Designing a nanobody against the nitroreductase ydjA

The nanobody covers a surface where a helix lies beside a beta strand, with loops at the margins. Glutamates on the helix and basic residues on the strand and an adjoining loop surround a small hydrophobic patch. The target is the NAD(P)H nitroreductase ydjA from Flavobacteriales. Nobody has measured binding here: every structure and outcome is computed.

Target sequence: MSKATILKEIIEERRSIFPKDYTDKEIPQEVLEEILHAATLAPNHKRTKPWRFKIFKGEEKAKLAAEMQAIYKATQPEQLFLEKKYNDIGFKINKADVVVSIIVNFSGMVPEWEEIAATSMAVQNMYLTCTANNIGCYWSSPKIVDHLKDSLTIEENQKCLGLFYLGSLS

Starting nanobody: QVQLVETGGGLVQPGGSLRLSCTASGFTVGRWDMTWYRQAPGKQRELVAVIYAAGGKKNYTDSVRGRFTISRDNTKNMVYLQMNSLKPEDTAVYYCNVQAFNSWGQGTQVTVSS

Numbering runs sequentially along each chain and follows no antibody scheme. All mutations are in the nanobody, mostly in its binding loops CDR1 and CDR3, with some in CDR2. Each mutant is built on and compared with the template, the best design so far, which is initially the starting sequence.

The first mutant combines R31K, Y52G, Q99H and F101Y. In CDR1, R31 forms a salt bridge with the target's E33, and in CDR2, Y52 grazes target K49. In CDR3, Q99 makes a backbone hydrogen bond with target R52, and F101 rests on target I55. How does this set fare?

Prediction: a loss, so the template stays. Y101 reaches target L36 as well as I55, but K31 and H99 only brush the surface, and G52 has no lasting contact. The missing salt bridge and hydrogen bond may outweigh the added packing.

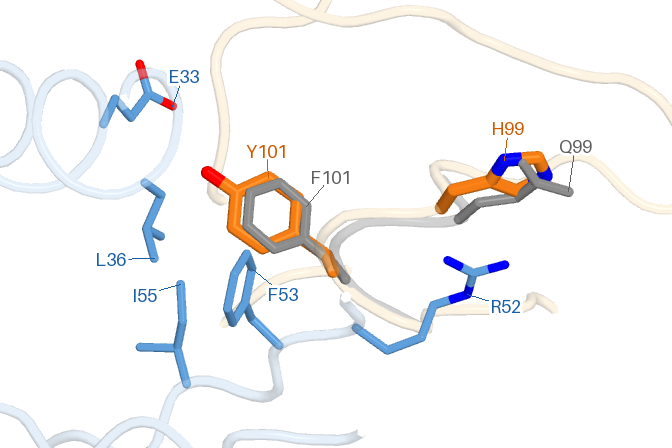
F101Y and Q99H near target L36, R52 and I55, with old side chains in gray, new ones in orange and target residues in blue. Throughout, dashed lines are the polar contacts of just the one model drawn; some don't hold up in repeat predictions, and the text doesn't count them.

Q99R and F101L change the same CDR3 positions, which meet target R52 and I55. What happens with arginine and leucine there?

Prediction: a gain, and this mutant becomes the template. R99 lies against target R52 despite their like charges, as arginines can when their flat ends stack, and L101 settles on target L36. In CDR1, R31 switches its salt bridge to target E34, while W32 gains packing and a hydrogen bond with target E33. The nanobody's N102 loses target R52 and Q158. A better overall seating may explain the gain, but neither mutation can claim it alone.

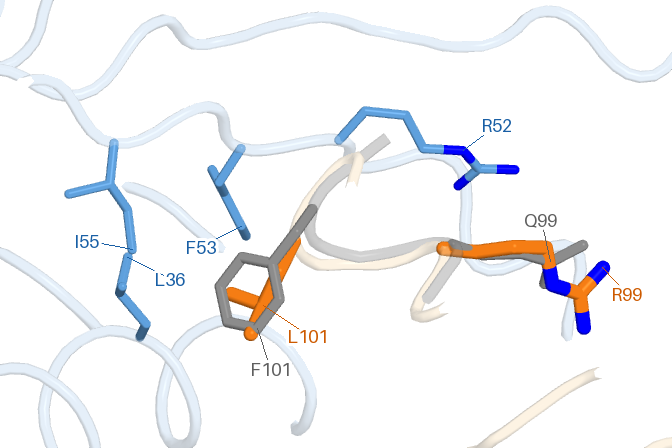
F101L and Q99R beside target L36, R52 and I55.

G26 makes a backbone hydrogen bond with the target's Q29, and L101 sits on its L36. What do G26D and L101R do together?

Prediction: a large loss, with no reliable binding pose. A charged arginine on the hydrophobic patch is a plausible cause, though D26 may contribute.

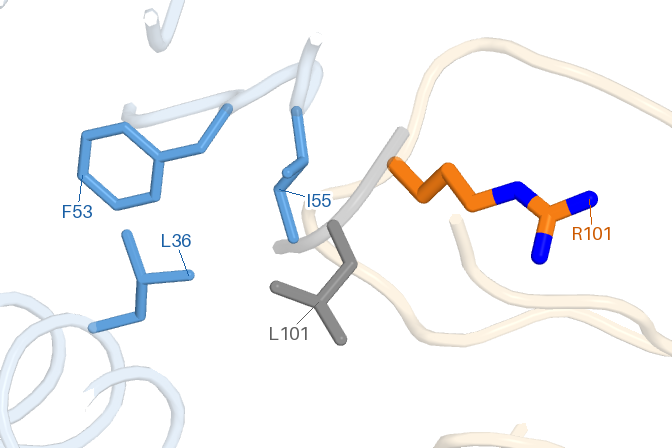
L101R overlaid on the template's pose, near target L36, F53 and I55.

W32 in CDR1 lies along the target helix, against E33, L36, H37 and T40, and hydrogen bonds to E33. What follows from W32F alone?

Prediction: a gain, and F32 is carried forward. It covers the same helix residues without the hydrogen bond, and the nanobody's N102 returns to target R52. The smaller ring probably fits this stretch more comfortably.

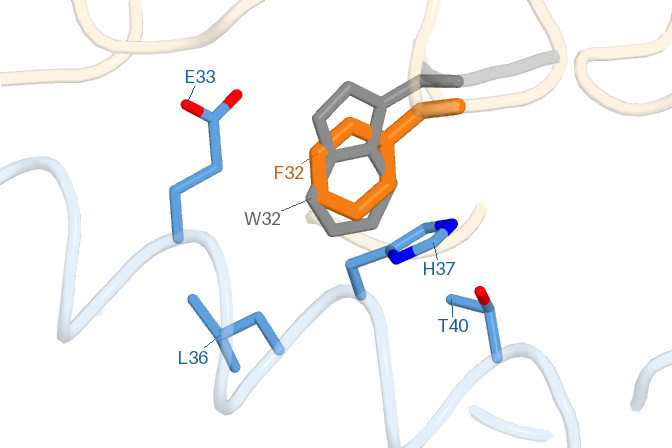
W32F against target E33, L36, H37 and T40.

R99 leans on target R52, bringing positive charges close together. How does the uncharged substitution R99L compare?

Prediction: a loss, so R99 remains. L99 still touches target R52, yet removing the apparent repulsion brings no benefit. This partly polar site may suit a long side chain with a polar tip better than a branched hydrocarbon.

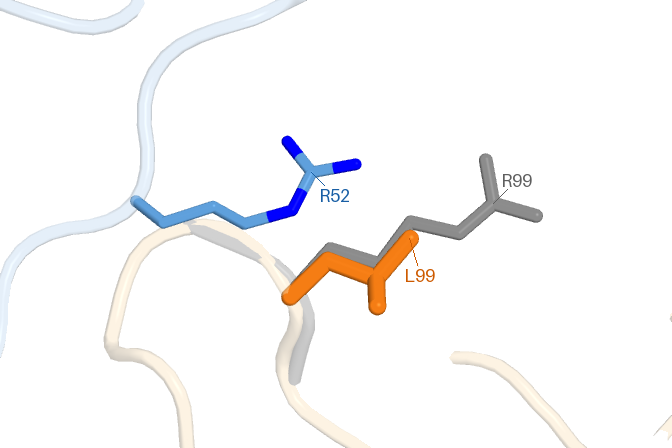
R99L next to target R52.

Now take T28S, G55D, K57R and R99Q. T28 in CDR1 hydrogen bonds to target E33 through backbone and side chain, G55 and K57 in CDR2 have no stable partners, and R99 rests on target R52. Where does this mutant land?

Prediction: essentially no change, and the template is kept. S28 preserves the hydrogen bonds, D55 remains free, R57 approaches the like-charged target R47, and Q99 lies on target R52. Glutamine seems an acceptable polar substitute at 99, although opposing effects could be cancelling.

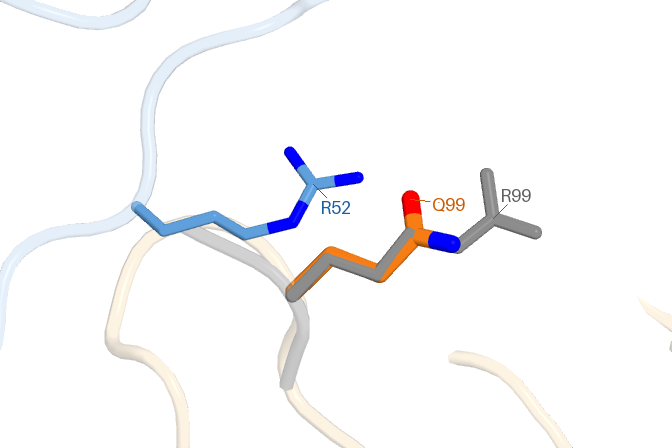
R99Q alongside target R52.

K58 in CDR2 has no regular contact with the target. What is the effect of K58T?

Prediction: about level with the template, so it is not adopted. T58 also stays clear of the target, which probably explains the indifference.

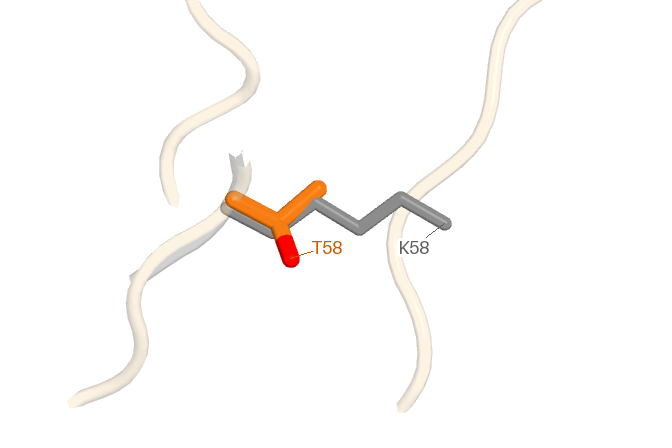
K58T, with no target residue near enough to draw.

R31 lies against target E33 and H37, and L101 against target L36. What if R31L and L101R exchange their residue types?

Prediction: the loss is large, and the model cannot place the nanobody with confidence. Both mutants containing L101R have fared this way, which casts suspicion on charge at 101. Still, L31 also removes a positive charge beside the acidic helix, so the cause is not isolated.

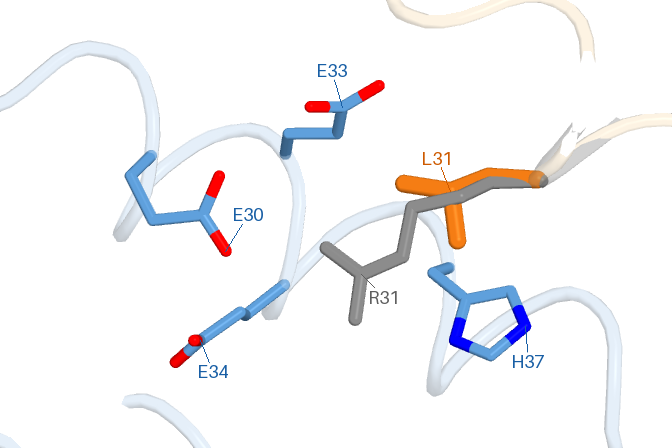
R31L superimposed on the template's pose, near target E30, E33, E34 and H37.

D33 in the nanobody's CDR1 forms a salt bridge with target K49, while R99 touches target R52. How do D33F and R99L perform as a pair?

Prediction: a large loss, leaving no dependable pose. R99L alone costs less, so the extra damage likely comes from replacing the acid that pairs with K49 by a bulky ring.

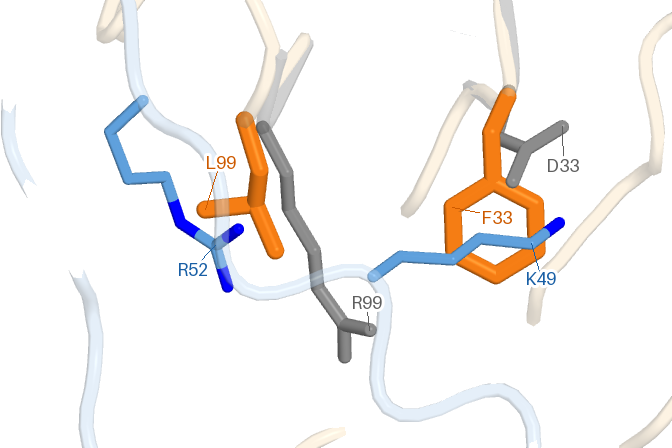
D33F and R99L laid onto the template's pose, beside target K49 and R52.

Consider F27R, T28K, R99W and A100D. In CDR1, F27 skims target E33 and T28 hydrogen bonds to it. In CDR3, R99 meets target R52, and A100 pairs backbone to backbone with target F53. What becomes of the complex?

Prediction: another large loss, with the pose uncertain. An aspartate at the strand pairing could be costly to shield from water, but any of these mutations might be responsible.

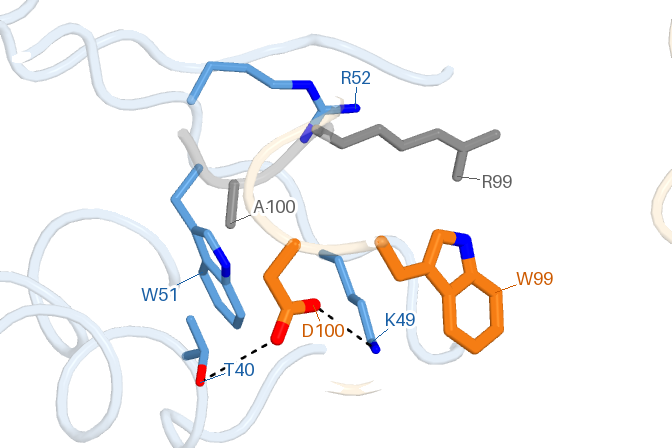
A100D and R99W near target T40, K49, W51 and R52.

The next mutant carries G26Q, R31K, Y52E and A100M. G26 and Y52 lightly touch target Q29 and K49 respectively, R31 rests on target E33 and H37, and A100 pairs with the backbone of target F53. Which way does this one go?

Prediction: a loss, and the template stands. Q26 makes a backbone hydrogen bond with target Q29, K31 forms a salt bridge with target E33, and E52 pairs with target R47 and K49. M100 keeps the strand pairing and presses against target L36, T40, W51 and F53. Although the nanobody's N102 leaves target K54, the mostly richer contacts do not explain the result.

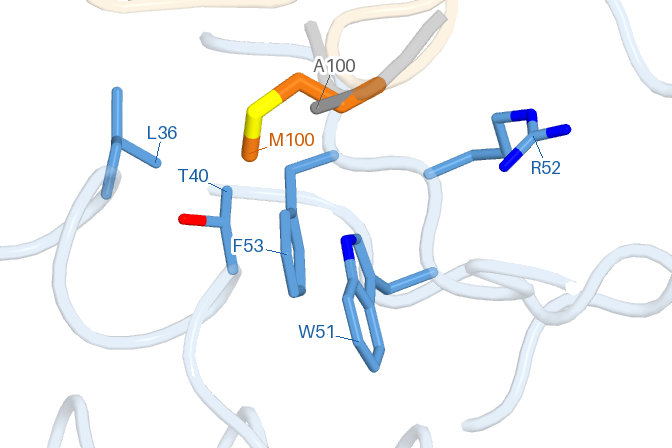
A100M among target L36, T40, W51, R52 and F53.

F32 covers target E33, L36, H37 and T40. What does F32I, hydrophobic but not aromatic, do here?

Prediction: a large loss from this mutation alone, with no trustworthy pose. Both phenylalanine and tryptophan support a modelled complex, so the helix appears to need a flat ring that branched isoleucine cannot imitate.

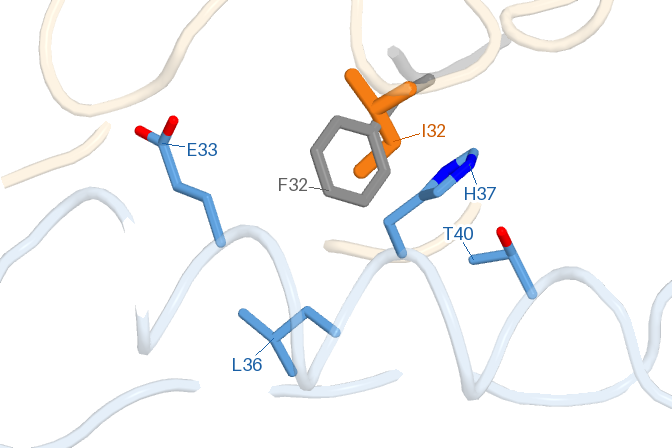
F32I facing target E33, L36, H37 and T40.

F32L, D33N, A100T and L101I alter residues that meet, respectively, the target's helix, K49, F53 backbone and L36. How do these modest changes add up?

Prediction: they bring a large loss, and no convincing pose emerges. Removing the ring at 32 and the charge at 33 fits earlier results, though the branched residues at 100 and 101 may also interfere.

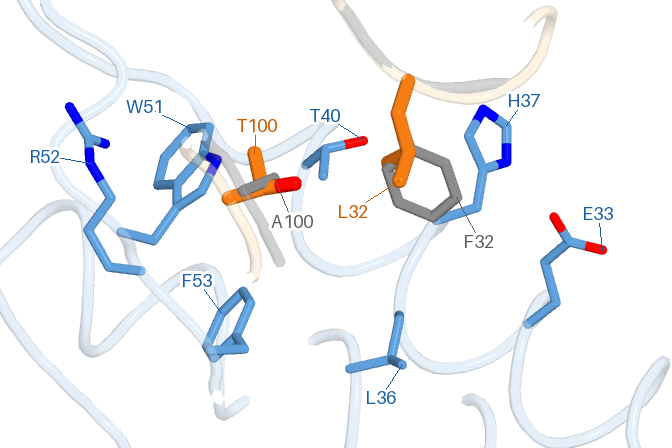
F32L and A100T overlaid on the template's pose, near target L36, H37, T40, W51 and F53.

The nanobody's D33 pairs with target K49. What happens with D33Y by itself?

Prediction: the model again gives a large loss and no settled pose. A hydroxyl on a ring does not stand in for the carboxylate. Lost charge, added bulk or both could be the reason.

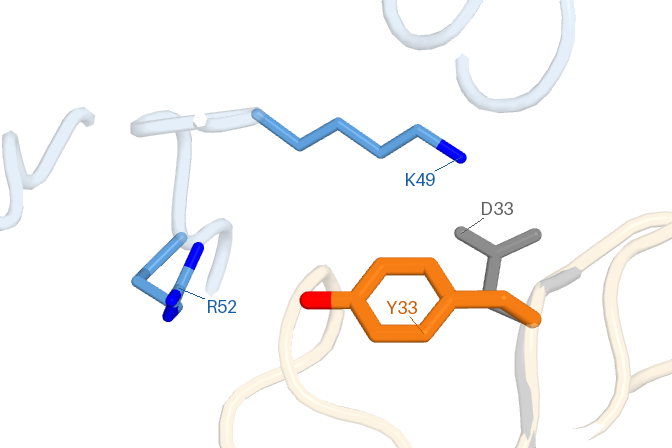
D33Y placed on the template's pose, beside target K49 and R52.

F27W, T28S, A54E and N102F span all the CDRs. F27 grazes target E33, T28 hydrogen bonds to it, A54 has no steady partner, and N102 lies on target R52 and K54. What is the outcome?

Prediction: a gain, and all four mutations enter the template. W27 spreads over target L32, E33, L36 and I55, while S28 keeps only the backbone hydrogen bond. E54 forms salt bridges with target R47 and K49. F102 retains target R52 and K54 and extends to I103, L152 and I154. R31 and F32 no longer lie against target E33. Broader hydrophobic coverage and matched charges probably both help, but their shares are unknown.

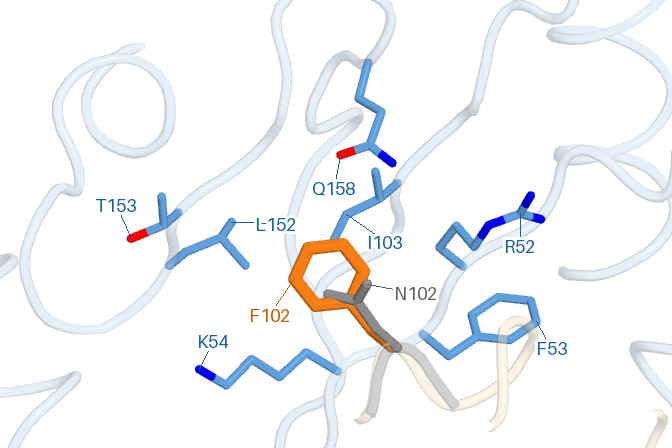
N102F near target R52, K54, I103, L152 and Q158.

S28 makes a backbone hydrogen bond with target E33, and L101 touches target L36. What comes of S28D with L101F?

Prediction: this pair gives a loss and is set aside. D28 keeps the backbone bond, and F101 adds target I55. R99 trades packing on target R52 for a backbone hydrogen bond, F102 shifts from R52 toward target F53 and T153, and E54 loses target K49. An acid near E33 or a larger residue at 101 may be nudging the loops out of position.

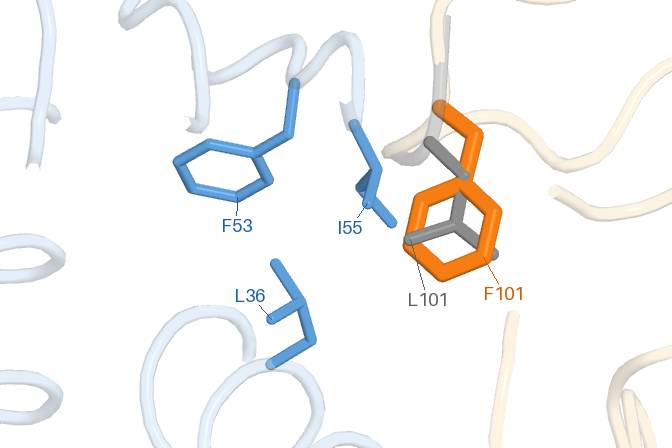
L101F by target L36, F53 and I55.

With S28 bonded to target E33 and R99 lying on target R52, how does the combination S28H and R99Y fare?

Prediction: a large loss. H28 holds the backbone bond, but Y99 lies on target K49 instead of R52. F102 gains a backbone pairing with target F53, while E54 loses its salt bridge to K49. The tyrosine may be disturbing that charged site, though H28 cannot be cleared.

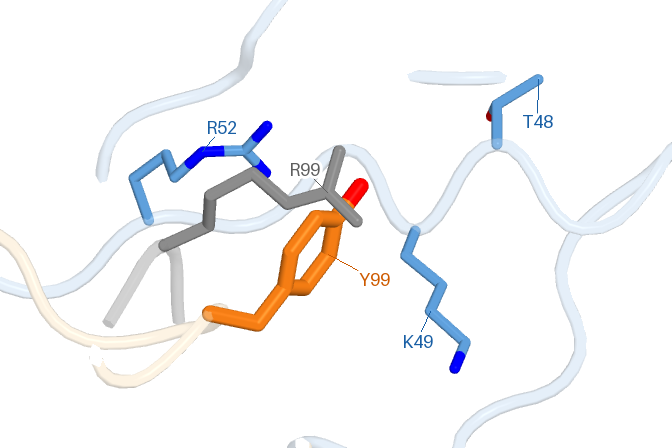
R99Y near target T48, K49 and R52.

W27F, R99Q, L101F and F102N restore starting residues. W27 covers the target's helix and I55, R99 touches target R52, L101 touches target L36, and F102 reaches target I103, L152 and I154. What does reverting them do?

Prediction: a loss, leaving the template unchanged. F27 only skims target E33, and N102 gives up the hydrophobic contacts, keeping target R52 and hydrogen bonding to Q158. Q99 regains its backbone bond and F101 reaches target I55, while S28 and R31 add polar contacts with the helix. These apparently cannot replace the surface covered by W27 and F102.

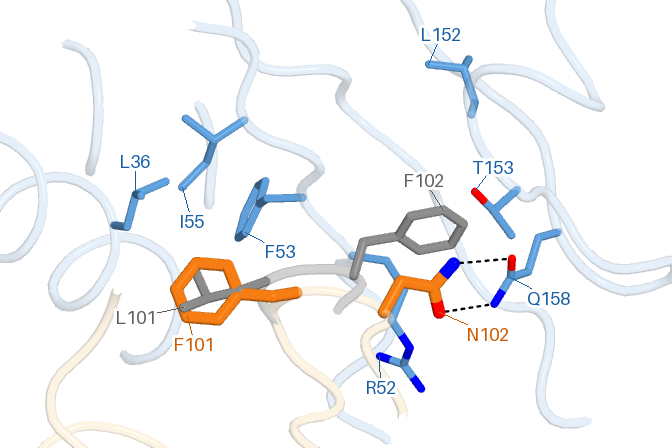
F102N and L101F near target L36, R52, I55, L152 and Q158.

The best design overall carries F27W, T28S, W32F, A54E, Q99R, F101L and N102F. It shows a large predicted gain over the start, and its interface is modelled with confidence.

Final nanobody: QVQLVETGGGLVQPGGSLRLSCTASGWSVGRFDMTWYRQAPGKQRELVAVIYAEGGKKNYTDSVRGRFTISRDNTKNMVYLQMNSLKPEDTAVYYCNVRALFSWGQGTQVTVSS

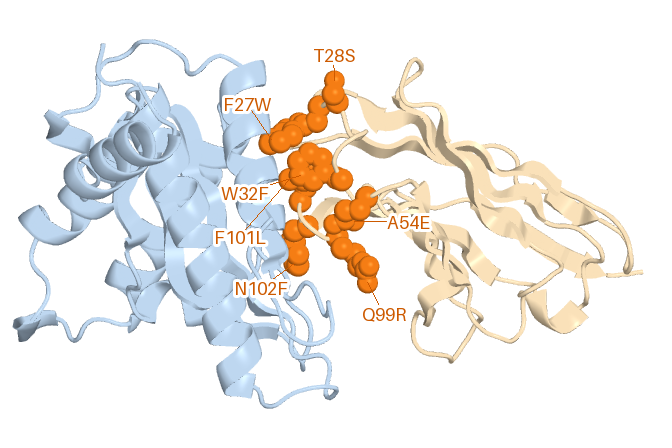
The whole final complex, with the target in pale blue, the nanobody in pale orange and side chains that differ from the start as orange spheres.

Against this target, the predictions favor an aromatic ring at nanobody position 32, preferably phenylalanine, on the helix at target L36, H37 and T40. They also favor aspartate at 33, paired with target K49. Single mutations support both preferences directly.

Evidence from combined mutations favors tryptophan at 27, leucine at 101 and phenylalanine at 102 on the hydrophobic surfaces, and glutamate at 54 facing target R47 and K49. The best design also keeps R31 near target E34, a small hydroxyl residue at 28, and alanine at 100 pairing with the backbone of target F53. Position 99 appears to suit arginine or glutamine against target R52.

The predictions argue against aliphatic residues at 32, rings at 33 and leucine at 99, and less directly against rings at 99 and arginine at 101. Extra contacts or conservative substitutions alone do not ensure a predicted gain.